The binder, a nanobody, covers a largely helical stretch of an EthD domain-containing protein, together with the loop that follows it and one residue of a strand. This surface combines hydrophobic side chains with polar ones and exposed backbone.

Target sequence: MTVNATVLYPTEADATFDLDYYLKTHMPLVSKNWSKYGLKSWQVIQYQTAPDGSKPYNIGALLTWESADGLKNALAGEEAATVFGDVPNFSNKSPIFIAGDIVGTS

Starting binder sequence: EVQLLESGGGEVQPGGSLRLSCAASGFTLDNYVMSWYRQAPGKQREWVSTILLPGFTQYAESVKGRFTISRDNAKNTLYLQMSSLRAEDTAVYYCARAPKGIKSEKSPDGYDVWGQGTLVTVKP

Backbone model:
């Protein structure tokens, strides 16, 4: 069963985020290191302010994986240190990381 | 100056527990990949555990189920909770920070800041 991993970077007064680096360097690095574990695709979202005026997150990444085991193996693998070690090059804040089964599509 | 300082080591009997601390100064450990390594006499420095994100941790097979890595961002401190200690766990324990933009090295040479170490001795 395919799974999604979602990575969210918060909106905070002192948060900084380099979107160009993220798209051109970080996400290709992620693909290079994690494709062997079944990472199929990613989408990066620059969030808008919600209708209620809030914006809890600024940038998100949606990663689609072939399986939960693939994601588990990627997070347990040696490459994870390279992927997460790159975060200080584009963000001064730690992301929220959540994941789950994709239980429906259109 | 960027520094890491380990503490909490000591002598313990087999089956005992210790909590190691690694205080960071000169940087915020919040979004850095942090690891514990250990070095027994006459052996190479051995990877023990890595914390990637809160709740995302990796462990060497030899310590899995017995050791827990964690961090407290408010105290800027990394921890290693060790339980069910064995004689084979006797070593000097080091905490380490991965550099910004690290390359694919997982060896100890891939880390840019190290503490001086804290000795853990498990008595026979």
């Amino acid at each position: 069963m395919t799974v999604n991993a979602t990575v969210l970077y918060p909106t905070e007064a002192d948060a900084t985020f380099d979107l160009d680096y993220y798209l051109k360097t970080h996400m290709p690095l992620v693909s290079k290191n994690w494709s062997k574990y079944g990472l199929k695709s990613w989408q990066v979202i620059q969030y808008q302010t919600a209708p209620d005026g809030s914006k809890p997150y600024n940038i998100g990444a949606l990663l689609t994986w072939e399986s939960a085991d693939g994601l588990k193996n990627a997070l347990a693998g040696e490459e994870a240190a390279t992927v997460f070690g790159d975060v200080p090059n584009f963000s001064n804040k730690s992301p929220i990381f959540i994941a789950g089964d994709i239980v429906g599509t259109s | 100056e960027v520094q890491l300082l380990e503490s909490g080591g000591g002598e313990v009997q087999p089956g005992g527990s210790l909590r190691l601390s690694c205080a960071a100064s000169g940087f915020t450990l919040d979004n850095y990949v942090m690891s514990w390594y250990r070095q027994a006499p006459g052996k190479q420095r051995e990877w023990v555990s890595t914390i990637l994100l809160p709740g995302f941790t990796q462990y060497a097979e030899s310590v899995k189920g017995r050791f827990t890595i964690s961090r407290d961002n408010a105290k800027n401190t990394l921890y290693l909770q060790m339980s069910s200690l064995r004689a084979e766990d006797t070593a000097v324990y080091y905490c380490a920070r991965a550099p910004k933009g690290i390359k694919s090295e997982k060896s100890p040479d891939g880390y840019d800041v190290w503490g001086q170490g804290t000795l853990v001795t498990v008595k026979p």

Numbering is sequential along each chain and follows no antibody scheme. Every structure and outcome here reflects how a prediction model sees the interface, and none comes from a laboratory measurement.

At the start, binder Val33 in CDR1 and Leu52, Leu53 and Phe56 in CDR2 cover a hydrophobic patch around target Phe84. Binder Asp30 and Asn31 meet the target loop from Ser91 to Ser94, while CDR3 lies along target Thr82, Gly85, Pro88 and Asn89. Each mutant is compared with the parent sequence, meaning the best design up to that point.

With L52Y in CDR2, the modelled interface deteriorates. Binder Leu52 rests against target Ala80, Ala81 and Phe84, whereas the tyrosine mutant cannot be placed reliably. The larger ring may fit this nonpolar surface poorly.

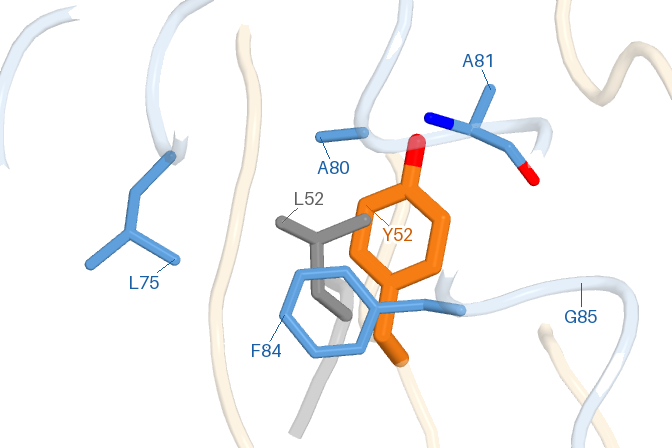
L52Y is shown near target Leu75, Ala80, Ala81, Phe84 and Gly85, with the old side chain gray, the new one orange and target residues blue. Throughout, dashed lines are the polar contacts of just the one model drawn; some don't hold up in repeat predictions, and the text doesn't count them.

L52Q is predicted to diminish binding. This mutant also lacks a dependable pose. Glutamine is closer to leucine in size, but its polar amide is probably a poor partner for two alanines and a phenylalanine.

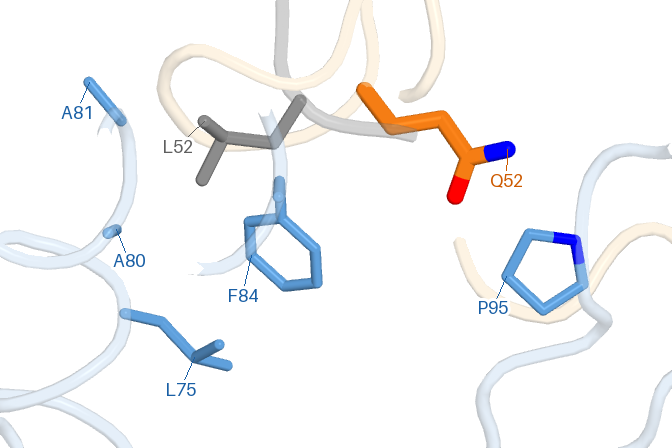
L52Q is shown with target Leu75, Ala80, Ala81, Phe84 and Pro95.

Under L52I, the modelled interface deteriorates, and the binder's placement is again uncertain. Isoleucine matches leucine in size and hydrophobicity but branches nearer the backbone. Together, these substitutions suggest that the site depends on leucine's particular shape, and Leu52 stays.

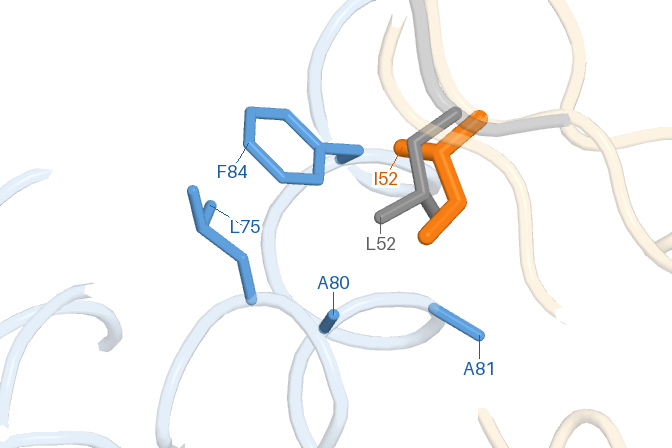
L52I appears beside target Leu75, Ala80, Ala81 and Phe84.

K100P, in CDR3, is predicted to boost binding and enters the parent sequence. Lysine and proline both lie against target Pro88 and Asn89. Since the partners are unchanged, the benefit may come from a stiffer loop or from removing a flexible, charged side chain.

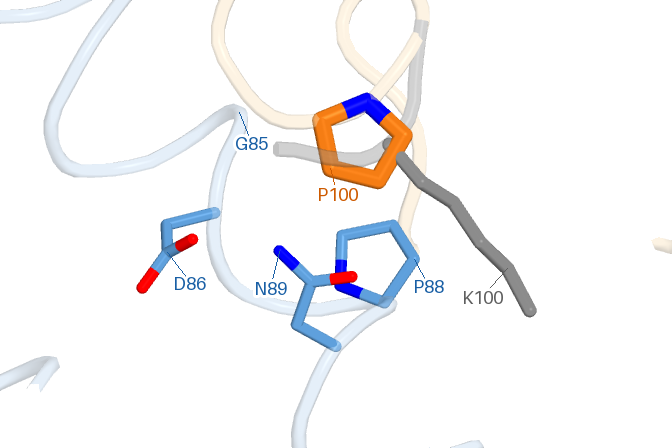
K100P is shown with target Gly85, Asp86, Pro88 and Asn89.

When D109G is added in CDR3, the modelled interface improves, and the substitution is carried forward. Neither residue holds a lasting contact with the target, so the contacts do not explain the gain.

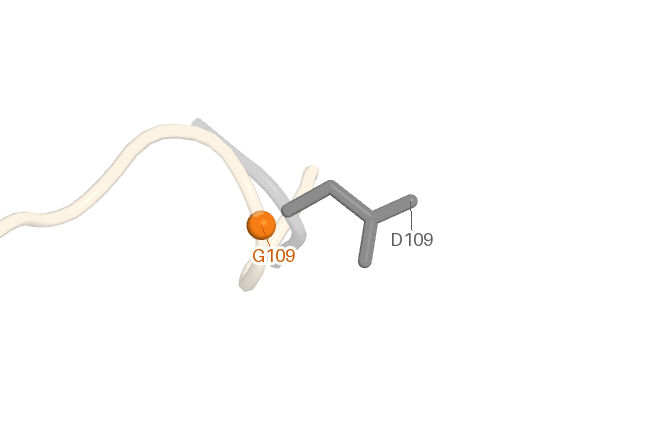
D109G is shown, with no target residue near enough to draw.

F56L, in CDR2, is predicted to diminish binding sharply. Binder Phe56 leans on target Leu75 and Phe97, and the leucine mutant has no trustworthy pose. In this parent sequence, the smaller side chain may leave that edge of the interface too loosely anchored.

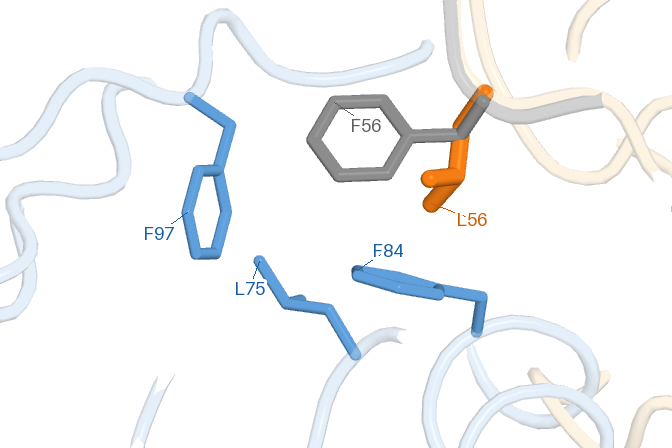
The F56L mutant is overlaid on the earlier pose, beside target Leu75, Phe84 and Phe97.

With P100D, the modelled interface deteriorates greatly. Proline's contacts with target Pro88 and Asn89 give way to an uncertain placement. Aspartate removes the backbone restraint and would bring a negative charge near target Asp86, either of which could contribute.

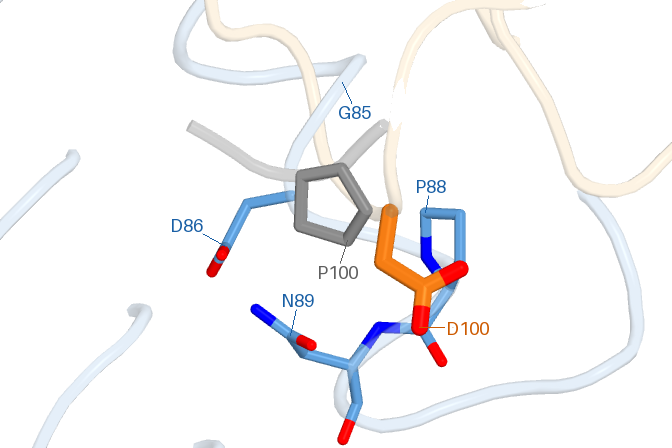
The P100D mutant is overlaid on the earlier pose, beside target Gly85, Asp86, Pro88 and Asn89.

G55T, in CDR2, is predicted to boost binding and joins the parent sequence. Neither residue engages the target steadily, but the neighbors shift: binder Leu52 trades target Ala81 for Ala80, Leu53 reaches target Val87, and Pro54 meets target Phe97. Binder Asp30 gives up its hydrogen bonds to target Ser94. Threonine may act indirectly, by restricting the shape of the loop.

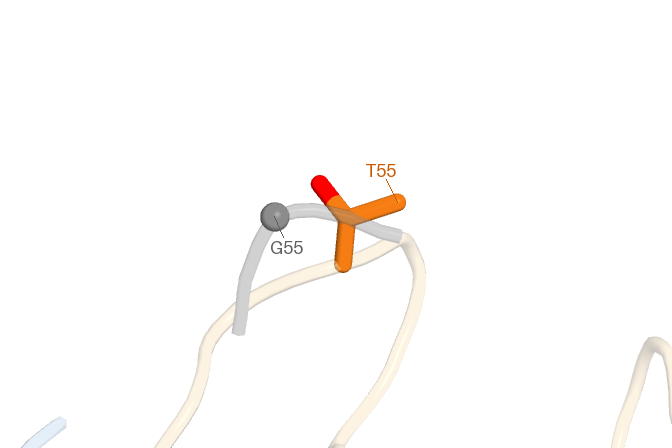
G55T is shown, with no target residue within drawing range.

When F56L is paired with S104A in CDR3, the modelled interface deteriorates. Binder Leu56 keeps the partners that Phe56 now has, target Leu75, Phe84 and Phe97. Binder position 104 moves from target Glu78 to Glu79 and Ala81 and forms a backbone hydrogen bond to target Thr82, while binder Lys103 loses its own. Packing around CDR2 also shifts, and the loss cannot be assigned to either substitution alone.

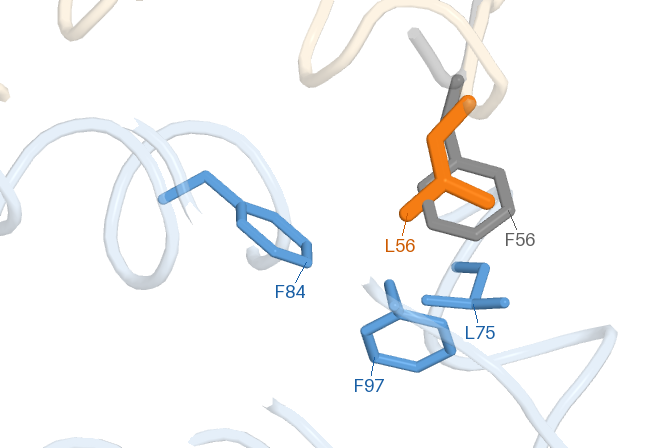
F56L is shown with target Leu75, Phe84 and Phe97.

P99V, in CDR3, is expected to diminish binding. Both residues only graze target Gly85. Binder Leu52 gains a contact with target Ala81, but binder Ile102 leaves that residue and Lys103 loses its backbone hydrogen bond to target Thr82. Pro99 may therefore help position the loop beyond it.

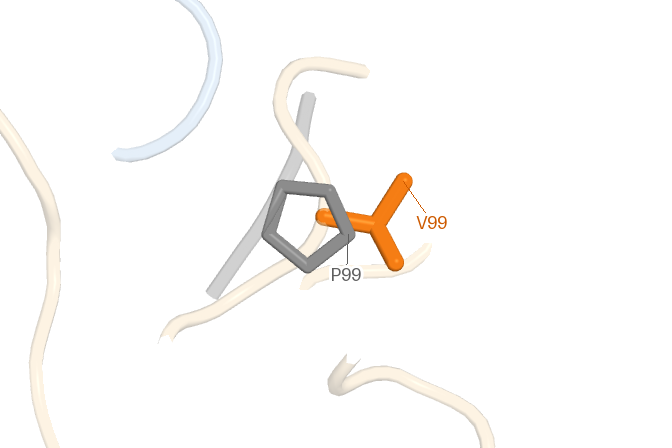
P99V is shown, with no target residue close enough to include.

With S104H, the modelled interface deteriorates severely. Binder Ser104 sits against target Glu78, whereas histidine merely brushes target Thr82. Despite some new contacts elsewhere, binder Asn31, Pro100 and Ile102 part from target Lys93, Asn89 and Ala81, respectively. The bulky ring plausibly changes how CDR3 is seated.

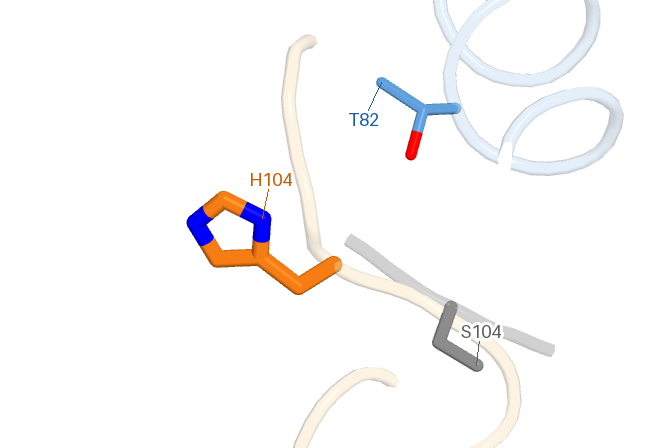
S104H is shown near target Thr82, with the old binder overlaid on the new pose.

P100K and G110D together are predicted to diminish binding greatly. Binder Lys100 still meets target Pro88 and Asn89 and adds a hydrogen bond to the Pro88 backbone, and binder Gly101 gains one to target Gly85. Binder position 110 makes no stable contact either way. The contacts do not account for the loss; the earlier preference for Pro100 suggests that its removal contributes, but the share of G110D is unknown.

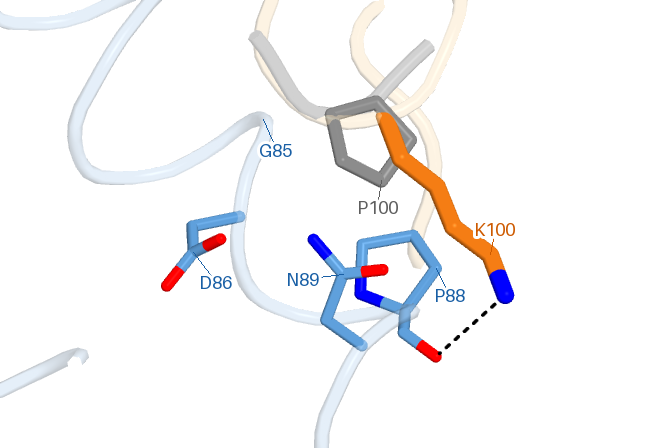
P100K appears with target Gly85, Asp86, Pro88 and Asn89.

Y32T, in CDR1, leaves predicted binding about the same, and the parent sequence stands. Threonine gives up the tyrosine's contact with target Pro88, and binder Pro100 also loses that partner. This packing appears to be dispensable here.

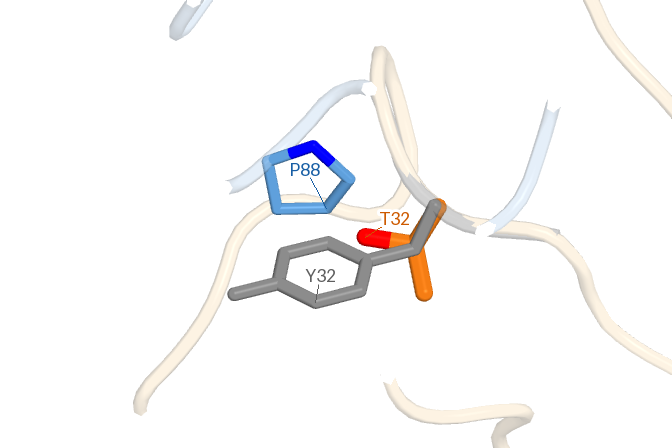
Y32T is shown beside target Pro88.

F56W makes the modelled interface deteriorate sharply. Tryptophan keeps contact with target Leu75 and hydrogen bonds to its backbone, but loses target Phe84 and Phe97. The larger ring system probably cannot settle into the patch, and the new bond does not appear to compensate.

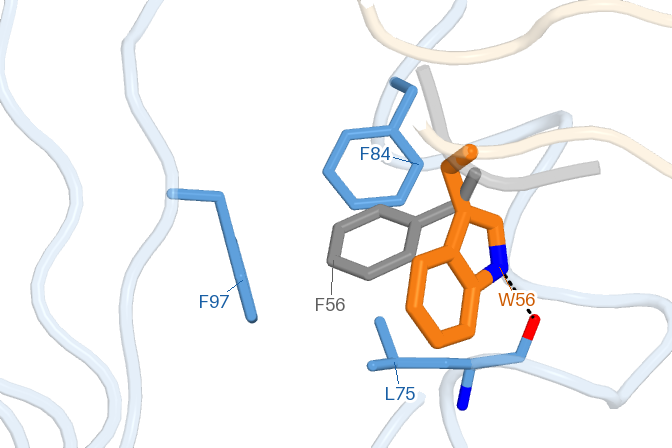
F56W appears with target Leu75, Phe84 and Phe97.

P54W, in CDR2, is predicted to diminish binding by a wide margin. Binder Pro54 rests on target Phe97, while tryptophan finds no lasting partner. Among other shifts, binder Asn31 moves from target Asn92 and Lys93 to Ser94, and binder Leu53 leaves target Val87. A compact proline may be needed to keep the loops aligned with this surface.

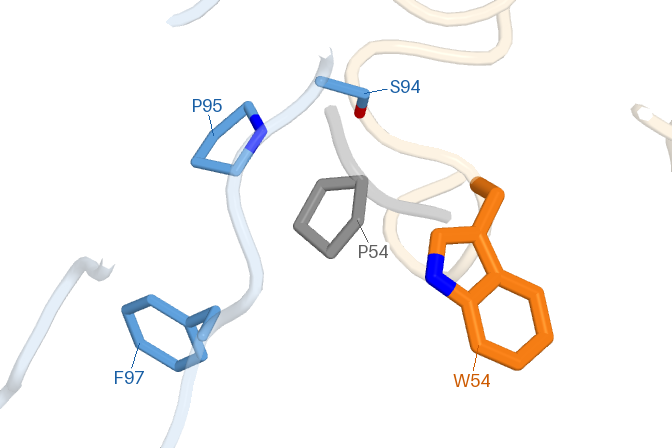
P54W is shown with target Ser94, Pro95 and Phe97.

When F56L is paired with Q58R in CDR2, the modelled interface improves, and both substitutions are kept. Binder Gln58 hydrogen bonds to the backbone of target Leu75 and Gly77; arginine retains these bonds, adds one to the backbone of target Ala76 and lies against that residue. Binder Leu56 touches target Leu75 and Phe84, while binder Leu53 takes over target Phe97 and releases Val87. Binder Leu52 shifts from target Ala80 and Phe84 to Ala81. Arginine's reach and multiple donors suit exposed backbone carbonyls and may supply anchoring that the other Leu56 mutants lack, although Q58R is not tested alone.

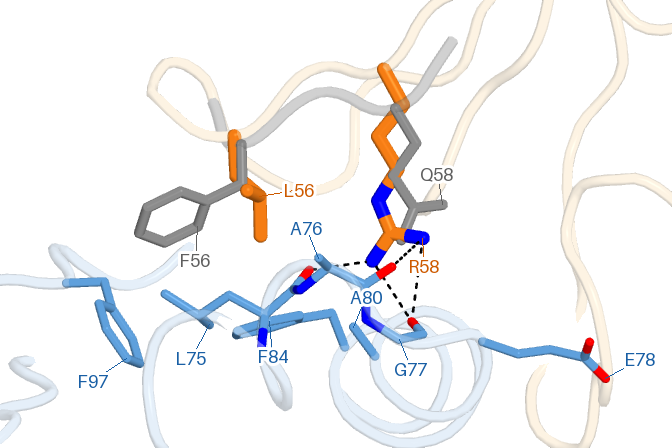
Q58R and F56L are shown with target Leu75, Ala76, Gly77, Glu78, Ala80, Phe84 and Phe97.

With Y32W, predicted binding is essentially unchanged, so tyrosine stays. Tryptophan also lies against target Pro88, while binder Asn31 and Pro100 lose their contacts with it. Position 32 thus seems to tolerate both smaller and larger side chains.

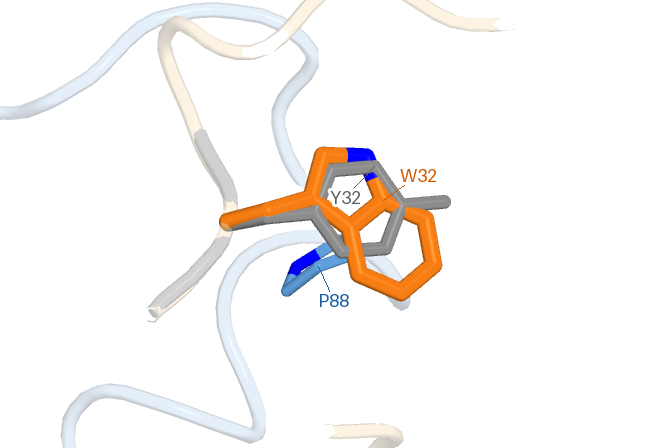
Y32W is shown beside target Pro88.

The best design of the series carries G55T, F56L, Q58R, K100P and D109G. Its modelled interface is far better than that of the start and is predicted with confidence.

Final binder sequence: EVQLLESGGGEVQPGGSLRLSCAASGFTLDNYVMSWYRQAPGKQREWVSTILLPTLTRYAESVKGRFTISRDNAKNTLYLQMSSLRAEDTAVYYCARAPPGIKSEKSPGGYDVWGQGTLVTVKP

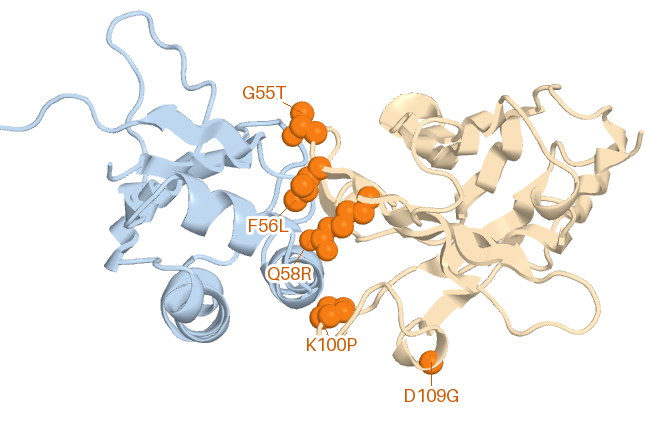
The whole final complex is shown with the target pale blue, the binder pale orange and the side chains that differ from the start as orange spheres.

The predictions favor a binder that covers target Leu75, Ala81, Phe84, Pro95 and Phe97 with closely fitting hydrophobic side chains, here Val33, Leu52, Leu53 and Leu56. Leucine at binder position 56 is favored only alongside Arg58, which hydrogen bonds to the target backbone from Leu75 to Gly77; with Gln58, the phenylalanine designs fare better. On the target loop, polar partners complete the interface, with binder Asn31 bonding to the Ser91 backbone and framework Arg71 to Ser94. In CDR3, the predictions favor Pro100 against target Pro88 and Asn89 and a small Ser104 beside target Glu78, with binder Ile102 meeting target Ala81 and Thr82.

Binder Pro54, Thr55, Pro99 and Gly109 are also favored, probably for their effect on loop shape, while position 32 is permissive. The predictions argue against replacing Leu52, even with its isomer, against a charged residue at binder position 100, and against tryptophan at 54 or 56 or histidine at 104.